Interviewer: The target is a DUF4873 domain-containing protein from Micromonosporaceae.

Target sequence: MTAYSGPATLVLPDGTEHQVILAARIEPGGAIRRWSGLCDADGQTLWDALNAATPAVLRLQDGREGRALFQADGSFSGSGPAPFE

Starting nanobody, numbered sequentially: QVQLQESGGGLVQAGGSLRLSCAASGSTSSIFIMGWYRQAPGKEREFVAGIYESGRTNYADSVKGRFTISRDNAKNTVYLQMNSLKPEDTAVYYCAVILLSGGAGSISGDEEYNYWGQGTQVTVSS

Designer: All structures and changes in binding here are predictions, with nothing measured.

Interviewer: What happens when the nanobody takes F32D and R56N?

Designer: A predicted loss. The binder's Phe32, in CDR1, rests on target Ile21, Ala23, Leu38 and Asp40, while Arg56, in CDR2, touches target Leu46 and hydrogen-bonds to the backbone of Ala72 and Asp73. The variant has no reliable pose. A carboxylate probably suits that largely nonpolar patch poorly, but either replacement could be responsible.

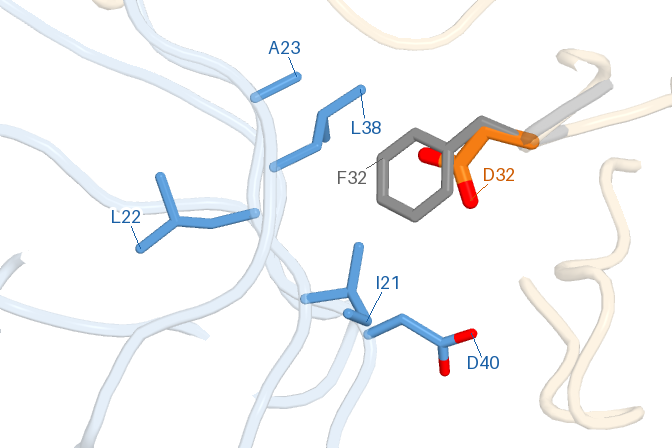
F32D, laid onto the earlier pose near target Ile21, Ala23, Leu38 and Asp40, with the old side chain gray, the new orange and target residues blue. Each close-up shows one of several predicted models, with close polar atoms joined by dashes; the discussion ignores those that don't recur across predictions.

Interviewer: And E53Q, in CDR2?

Designer: A large predicted gain, making this the reference, the best design so far. Both glutamate and glutamine only graze target Asp40, so contacts don't explain it. Removing a negative charge near that aspartate plausibly relieves repulsion.

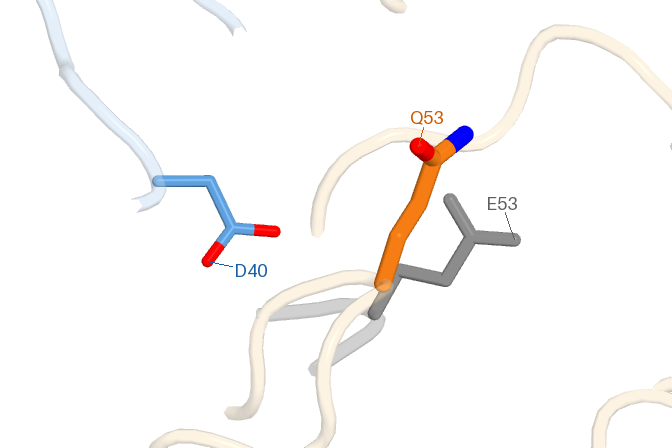
E53Q beside target Asp40.

Interviewer: How do Y52T and S101T fare together?

Designer: The calculation strongly disfavors them. The binder's Tyr52 lies against target Cys39 and Asp40 and hydrogen-bonds to the Asp73 backbone, whereas Ser101, in CDR3, just brushes target Ser5. No dependable pose emerges. Losing the ring is the likelier cause, though this round cannot separate the two.

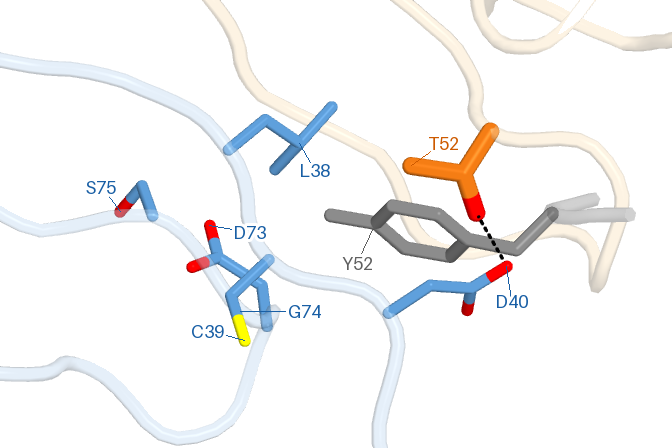
Y52T near target Cys39, Asp40 and Asp73.

Interviewer: What about G103L, in CDR3?

Designer: It is predicted to be very harmful. The glycine skims target Ala23, Ala24 and Arg25, and with leucine the binder cannot be placed confidently. The loop may need glycine's small size or flexibility.

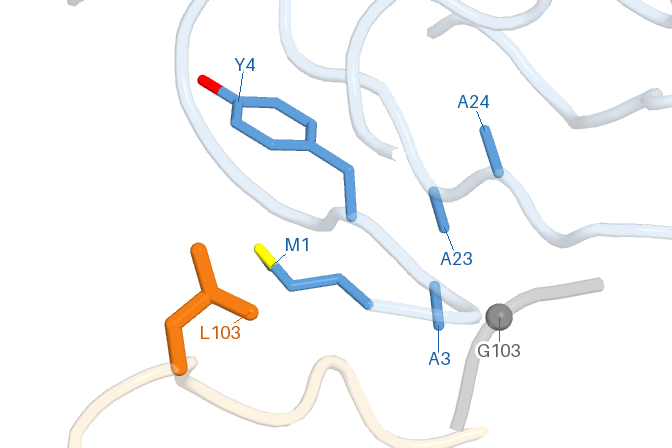
G103L, laid onto the earlier pose near target Ala23 and Ala24.

Interviewer: Suppose the binder takes Y52F.

Designer: That brings a large predicted loss, with the pose left uncertain. Phenylalanine keeps the ring but lacks the hydroxyl, suggesting that the hydrogen bond to the target's Asp73 backbone matters.

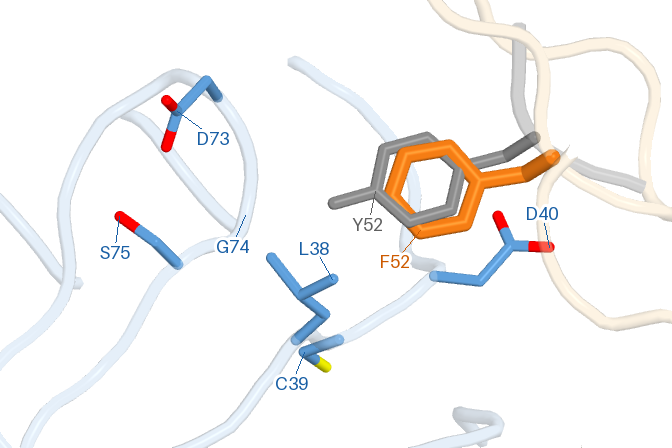
Y52F near target Cys39, Asp40 and Asp73.

Interviewer: The next round pairs Q53R with E112D.

Designer: They are predicted to be harmless, without a clear gain, so the reference stays. Arg53 grazes target Asp40 as glutamine does, and Asp112, in CDR3, keeps the salt bridge to target Arg25. The binder's Gly103 adds a backbone hydrogen bond to that arginine. Position 53 may need only to avoid negative charge.

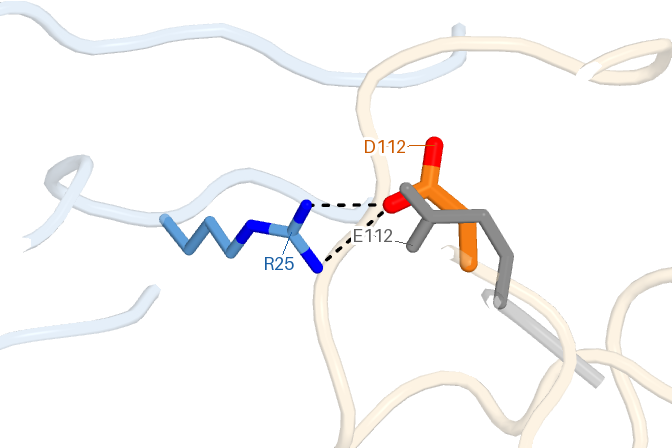
E112D beside target Arg25.

Interviewer: What does F32S do?

Designer: It is heavily disfavored by the calculation, and no trustworthy pose remains. Serine is presumably too small and polar to replace the ring covering target Ile21, Ala23 and Leu38.

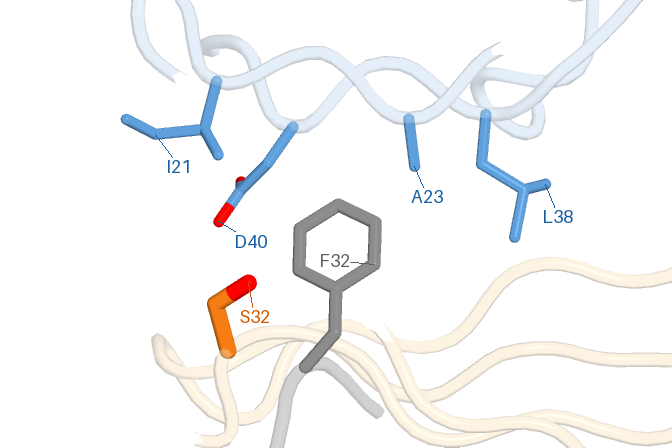
F32S near target Ile21, Ala23, Leu38 and Asp40.

Interviewer: And T57A with G105L?

Designer: The pair is predicted to be helpful and becomes the reference. Binder position 57, in CDR2, has no lasting target contact either way. In CDR3, Gly105 only skims the surface, while leucine settles against target Arg25 and Ser36, and Gly103 gains its backbone bond to Arg25. That added packing is the likely benefit, though it isn't isolated.

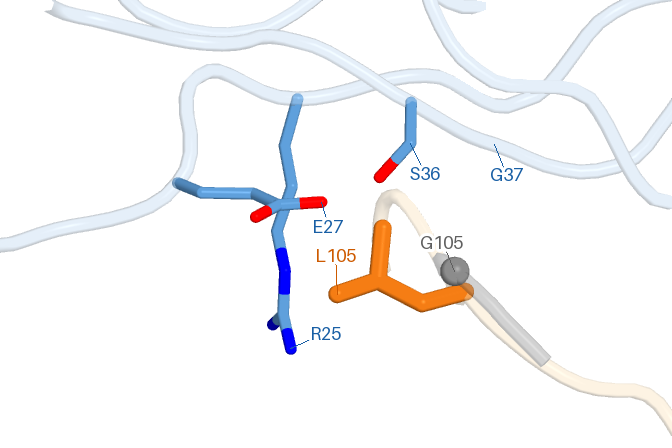
G105L near target Arg25, Glu27, Ser36 and Gly37.

Interviewer: What comes of R56S and N58T, both in CDR2?

Designer: A predicted gain, and both are carried forward. In the reference, Arg56 touches target Leu46 and hydrogen-bonds to the backbone of Cys39, Ala41 and Ala72; serine keeps only the Ala41 bond. Thr58 rests on target Asp73, as asparagine does. The binder also loses Leu100's contact with target Ile21, Ala104's backbone bond to target Leu38, and Glu112's salt bridge. These contacts don't account for the improvement.

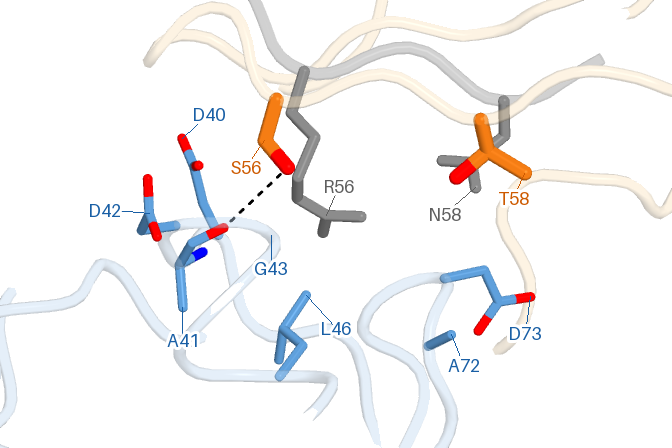
R56S and N58T near target Ala41, Leu46, Ala72 and Asp73.

Interviewer: What if S56R and L105G restore those two starting residues?

Designer: The calculation disfavors that. Arg56 trades the bond to target Ala41 for one to Ala72, and touches Gly43 and Leu46. Gly105 gives up leucine's packing on target Arg25, Glu27 and Ser36. The binder regains Glu112's salt bridge and rests Ala104 on target Leu38, but these apparently don't compensate. The loss can't be assigned to one replacement.

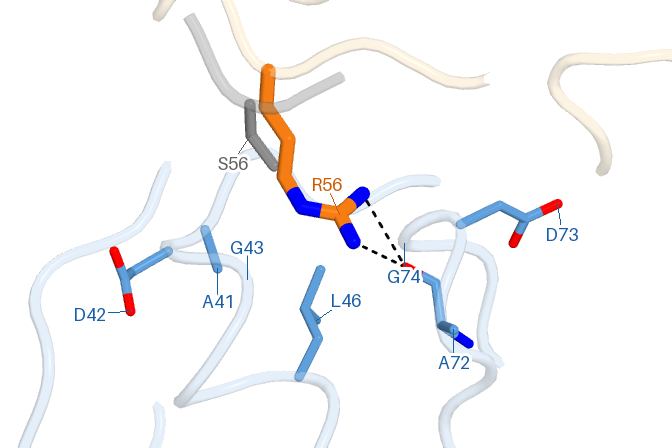
S56R near target Ala41, Gly43, Leu46 and Ala72.

Interviewer: How about G102S with G103L?

Designer: Together they give a large predicted loss. Ser102 brushes target Ala23, where glycine makes no persistent contact. Leu103 leans on target Ala3 and Arg25, but the backbone bond to Arg25 disappears, and the binder's Phe32 loses touch with Ala23. Leucine may be displacing the loop, which would fit its earlier result.

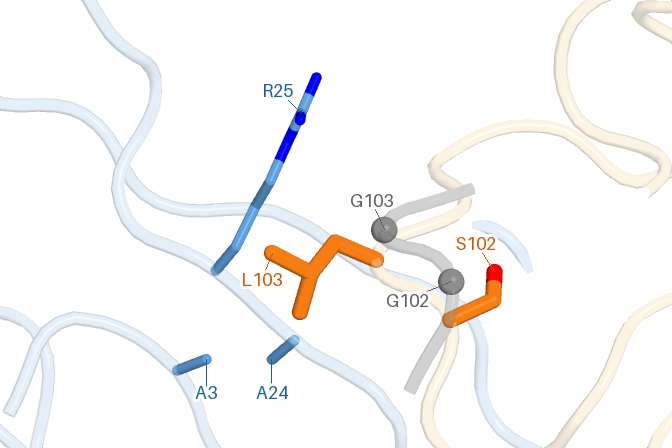
G103L and G102S near target Ala3, Ala24 and Arg25.

Interviewer: And T58N with G102S?

Designer: Predicted binding is essentially unchanged, and the reference stands. Asn58 sits on target Asp73 as threonine does, and binder position 102 has no sustained contact as either glycine or serine.

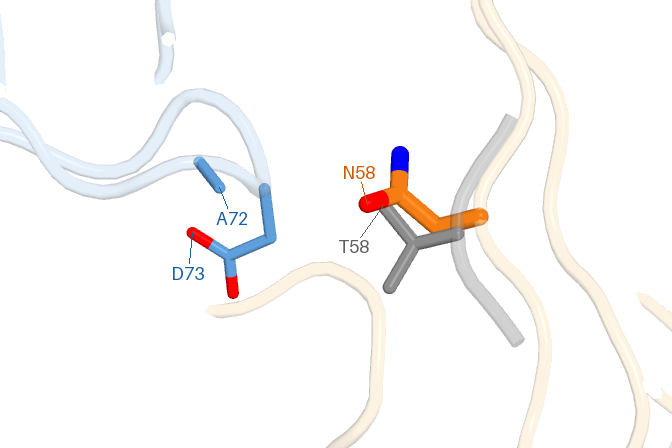
T58N beside target Ala72 and Asp73.

Interviewer: What about T58N alone?

Designer: Alone, it is predicted to be very harmful. Asparagine still meets target Asp73, and the binder's Leu100 even gains a backbone bond to target Ser5 and contact with Ile21. The contacts explain neither the loss nor its absence alongside G102S, so the preference for threonine seems to depend on context.

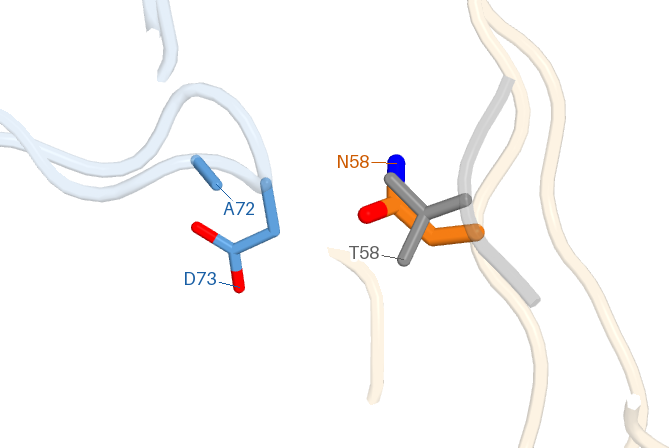
T58N with target Ala72 and Asp73.

Interviewer: Next come Y52F and S54T.

Designer: The calculation strongly disfavors the pair. Phe52 lies against target Leu38, Cys39, Asp40 and Gly74, but loses both the packing and the hydrogen bond with Asp73. Thr54 preserves serine's backbone and side-chain bonds to target Asp40 and adds packing there, while the binder's Leu100 reaches target Ile21. The missing hydroxyl at 52 is the main suspect, though threonine may contribute.

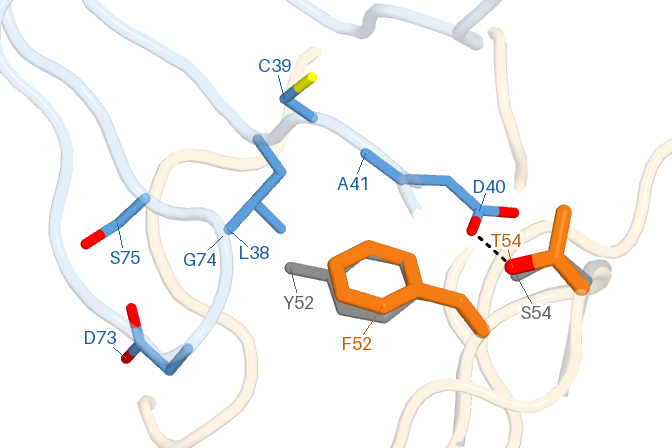
Y52F and S54T near target Cys39, Asp40 and Asp73.

Interviewer: And Y52F by itself, on this reference?

Designer: A predicted loss, though a smaller one. The ring stays on target Cys39 and Asp40 and touches Gly74, and the binder's Leu100 again meets target Ile21. The link to target Asp73 is gone, so packing apparently cannot substitute for it.

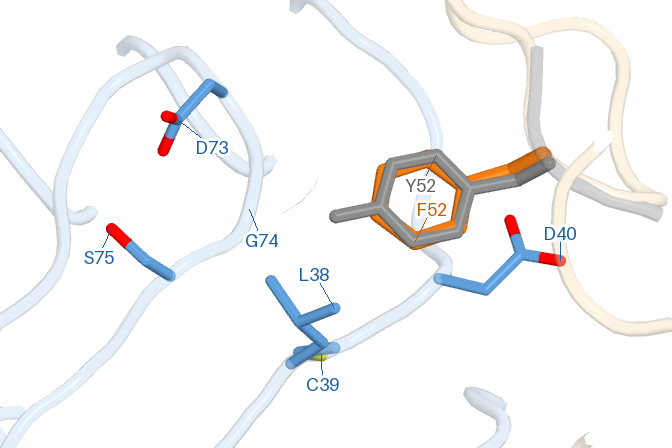
Y52F near target Cys39, Asp40, Asp73 and Gly74.

Interviewer: What happens with S106P, in CDR3?

Designer: Proline there is predicted to be very harmful, leaving no credible pose. Ser106 has only glancing contact with target Leu38, so the cause may be loop shape: proline restricts the backbone and removes its amide hydrogen.

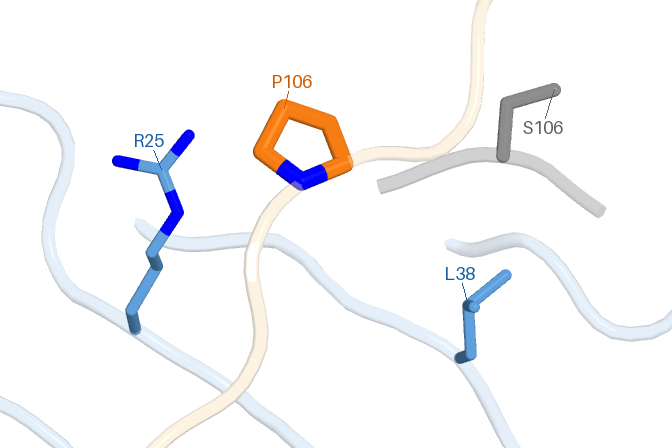
S106P, laid onto the earlier pose near target Arg25 and Leu38.

Interviewer: How does Y52F fare with T58N?

Designer: The result is a large predicted loss. Phe52 keeps target Cys39 and Asp40 but lets go of Asp73, which Asn58 still touches. The binder's Leu100 gains contacts with target Ser5 and Ile21, and its Ala104 bonds to the target's Leu38 backbone, without rescuing the design. Each replacement is also disfavored alone.

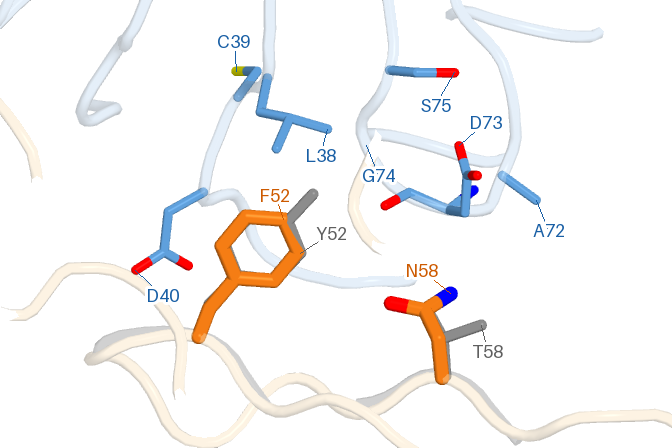
Y52F and T58N near target Cys39, Asp40 and Asp73.

Interviewer: And Y52F with G103L?

Designer: These are sharply disfavored by the calculation. Phe52 rests on target Leu38, Cys39 and Asp40 without bonding to Asp73, and Leu103 presses on target Arg25 without glycine's backbone bond. Both exchange a hydrogen bond for packing, which probably explains the result.

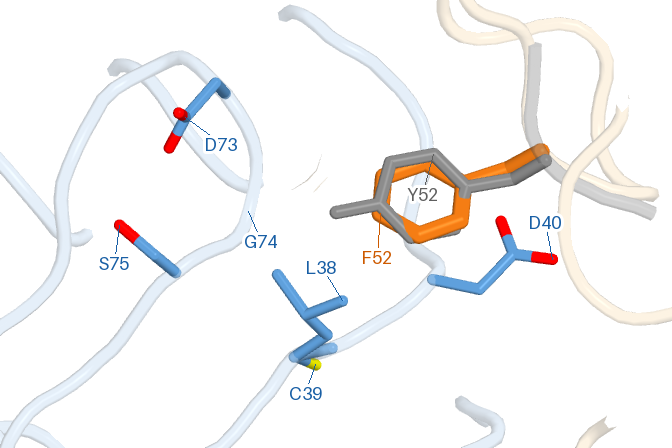
Y52F near target Leu38, Cys39, Asp40 and Asp73.

Interviewer: Which design is best overall?

Designer: The one carrying E53Q, R56S, T57A, N58T and G105L. It shows a large predicted gain over the start, with a confidently modelled interface.

Its sequence: QVQLQESGGGLVQAGGSLRLSCAASGSTSSIFIMGWYRQAPGKEREFVAGIYQSGSATYADSVKGRFTISRDNAKNTVYLQMNSLKPEDTAVYYCAVILLSGGALSISGDEEYNYWGQGTQVTVSS

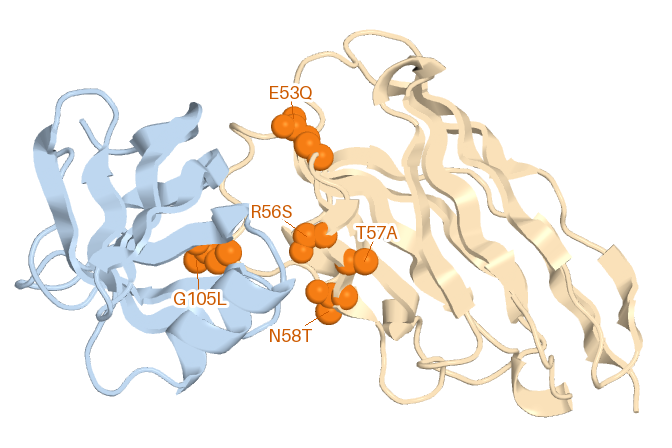
The final complex, with the target pale blue, the binder pale orange and side chains that differ from the start as orange spheres.

Interviewer: What does this target want from a binder?

Designer: The predictions favor a large nonpolar side chain, Phe32, over the target's Ile21, Ala23 and Leu38, and tyrosine at 52, with its ring on target Cys39 and Asp40 and its hydroxyl available to the Asp73 backbone. Around target Asp40 and Ala41 they favor neutral hydrogen-bonding residues: Gln53, Ser54 and Ser56. Thr58 is generally preferred against target Asp73.

In CDR3, they favor Gly103, whose backbone bonds to target Arg25, and nonpolar Leu105 against target Arg25, Glu27 and Ser36, although the support for Leu105 and Ser56 comes only from paired replacements. The binder's Leu100 and Ile107 complete the interface on target Ser5 and Asp73, respectively, while Glu112's salt bridge appears dispensable.

They argue against negative charge at binder position 53, a small polar residue at 32, losing the hydroxyl at 52, bulk at 103 and proline at 106.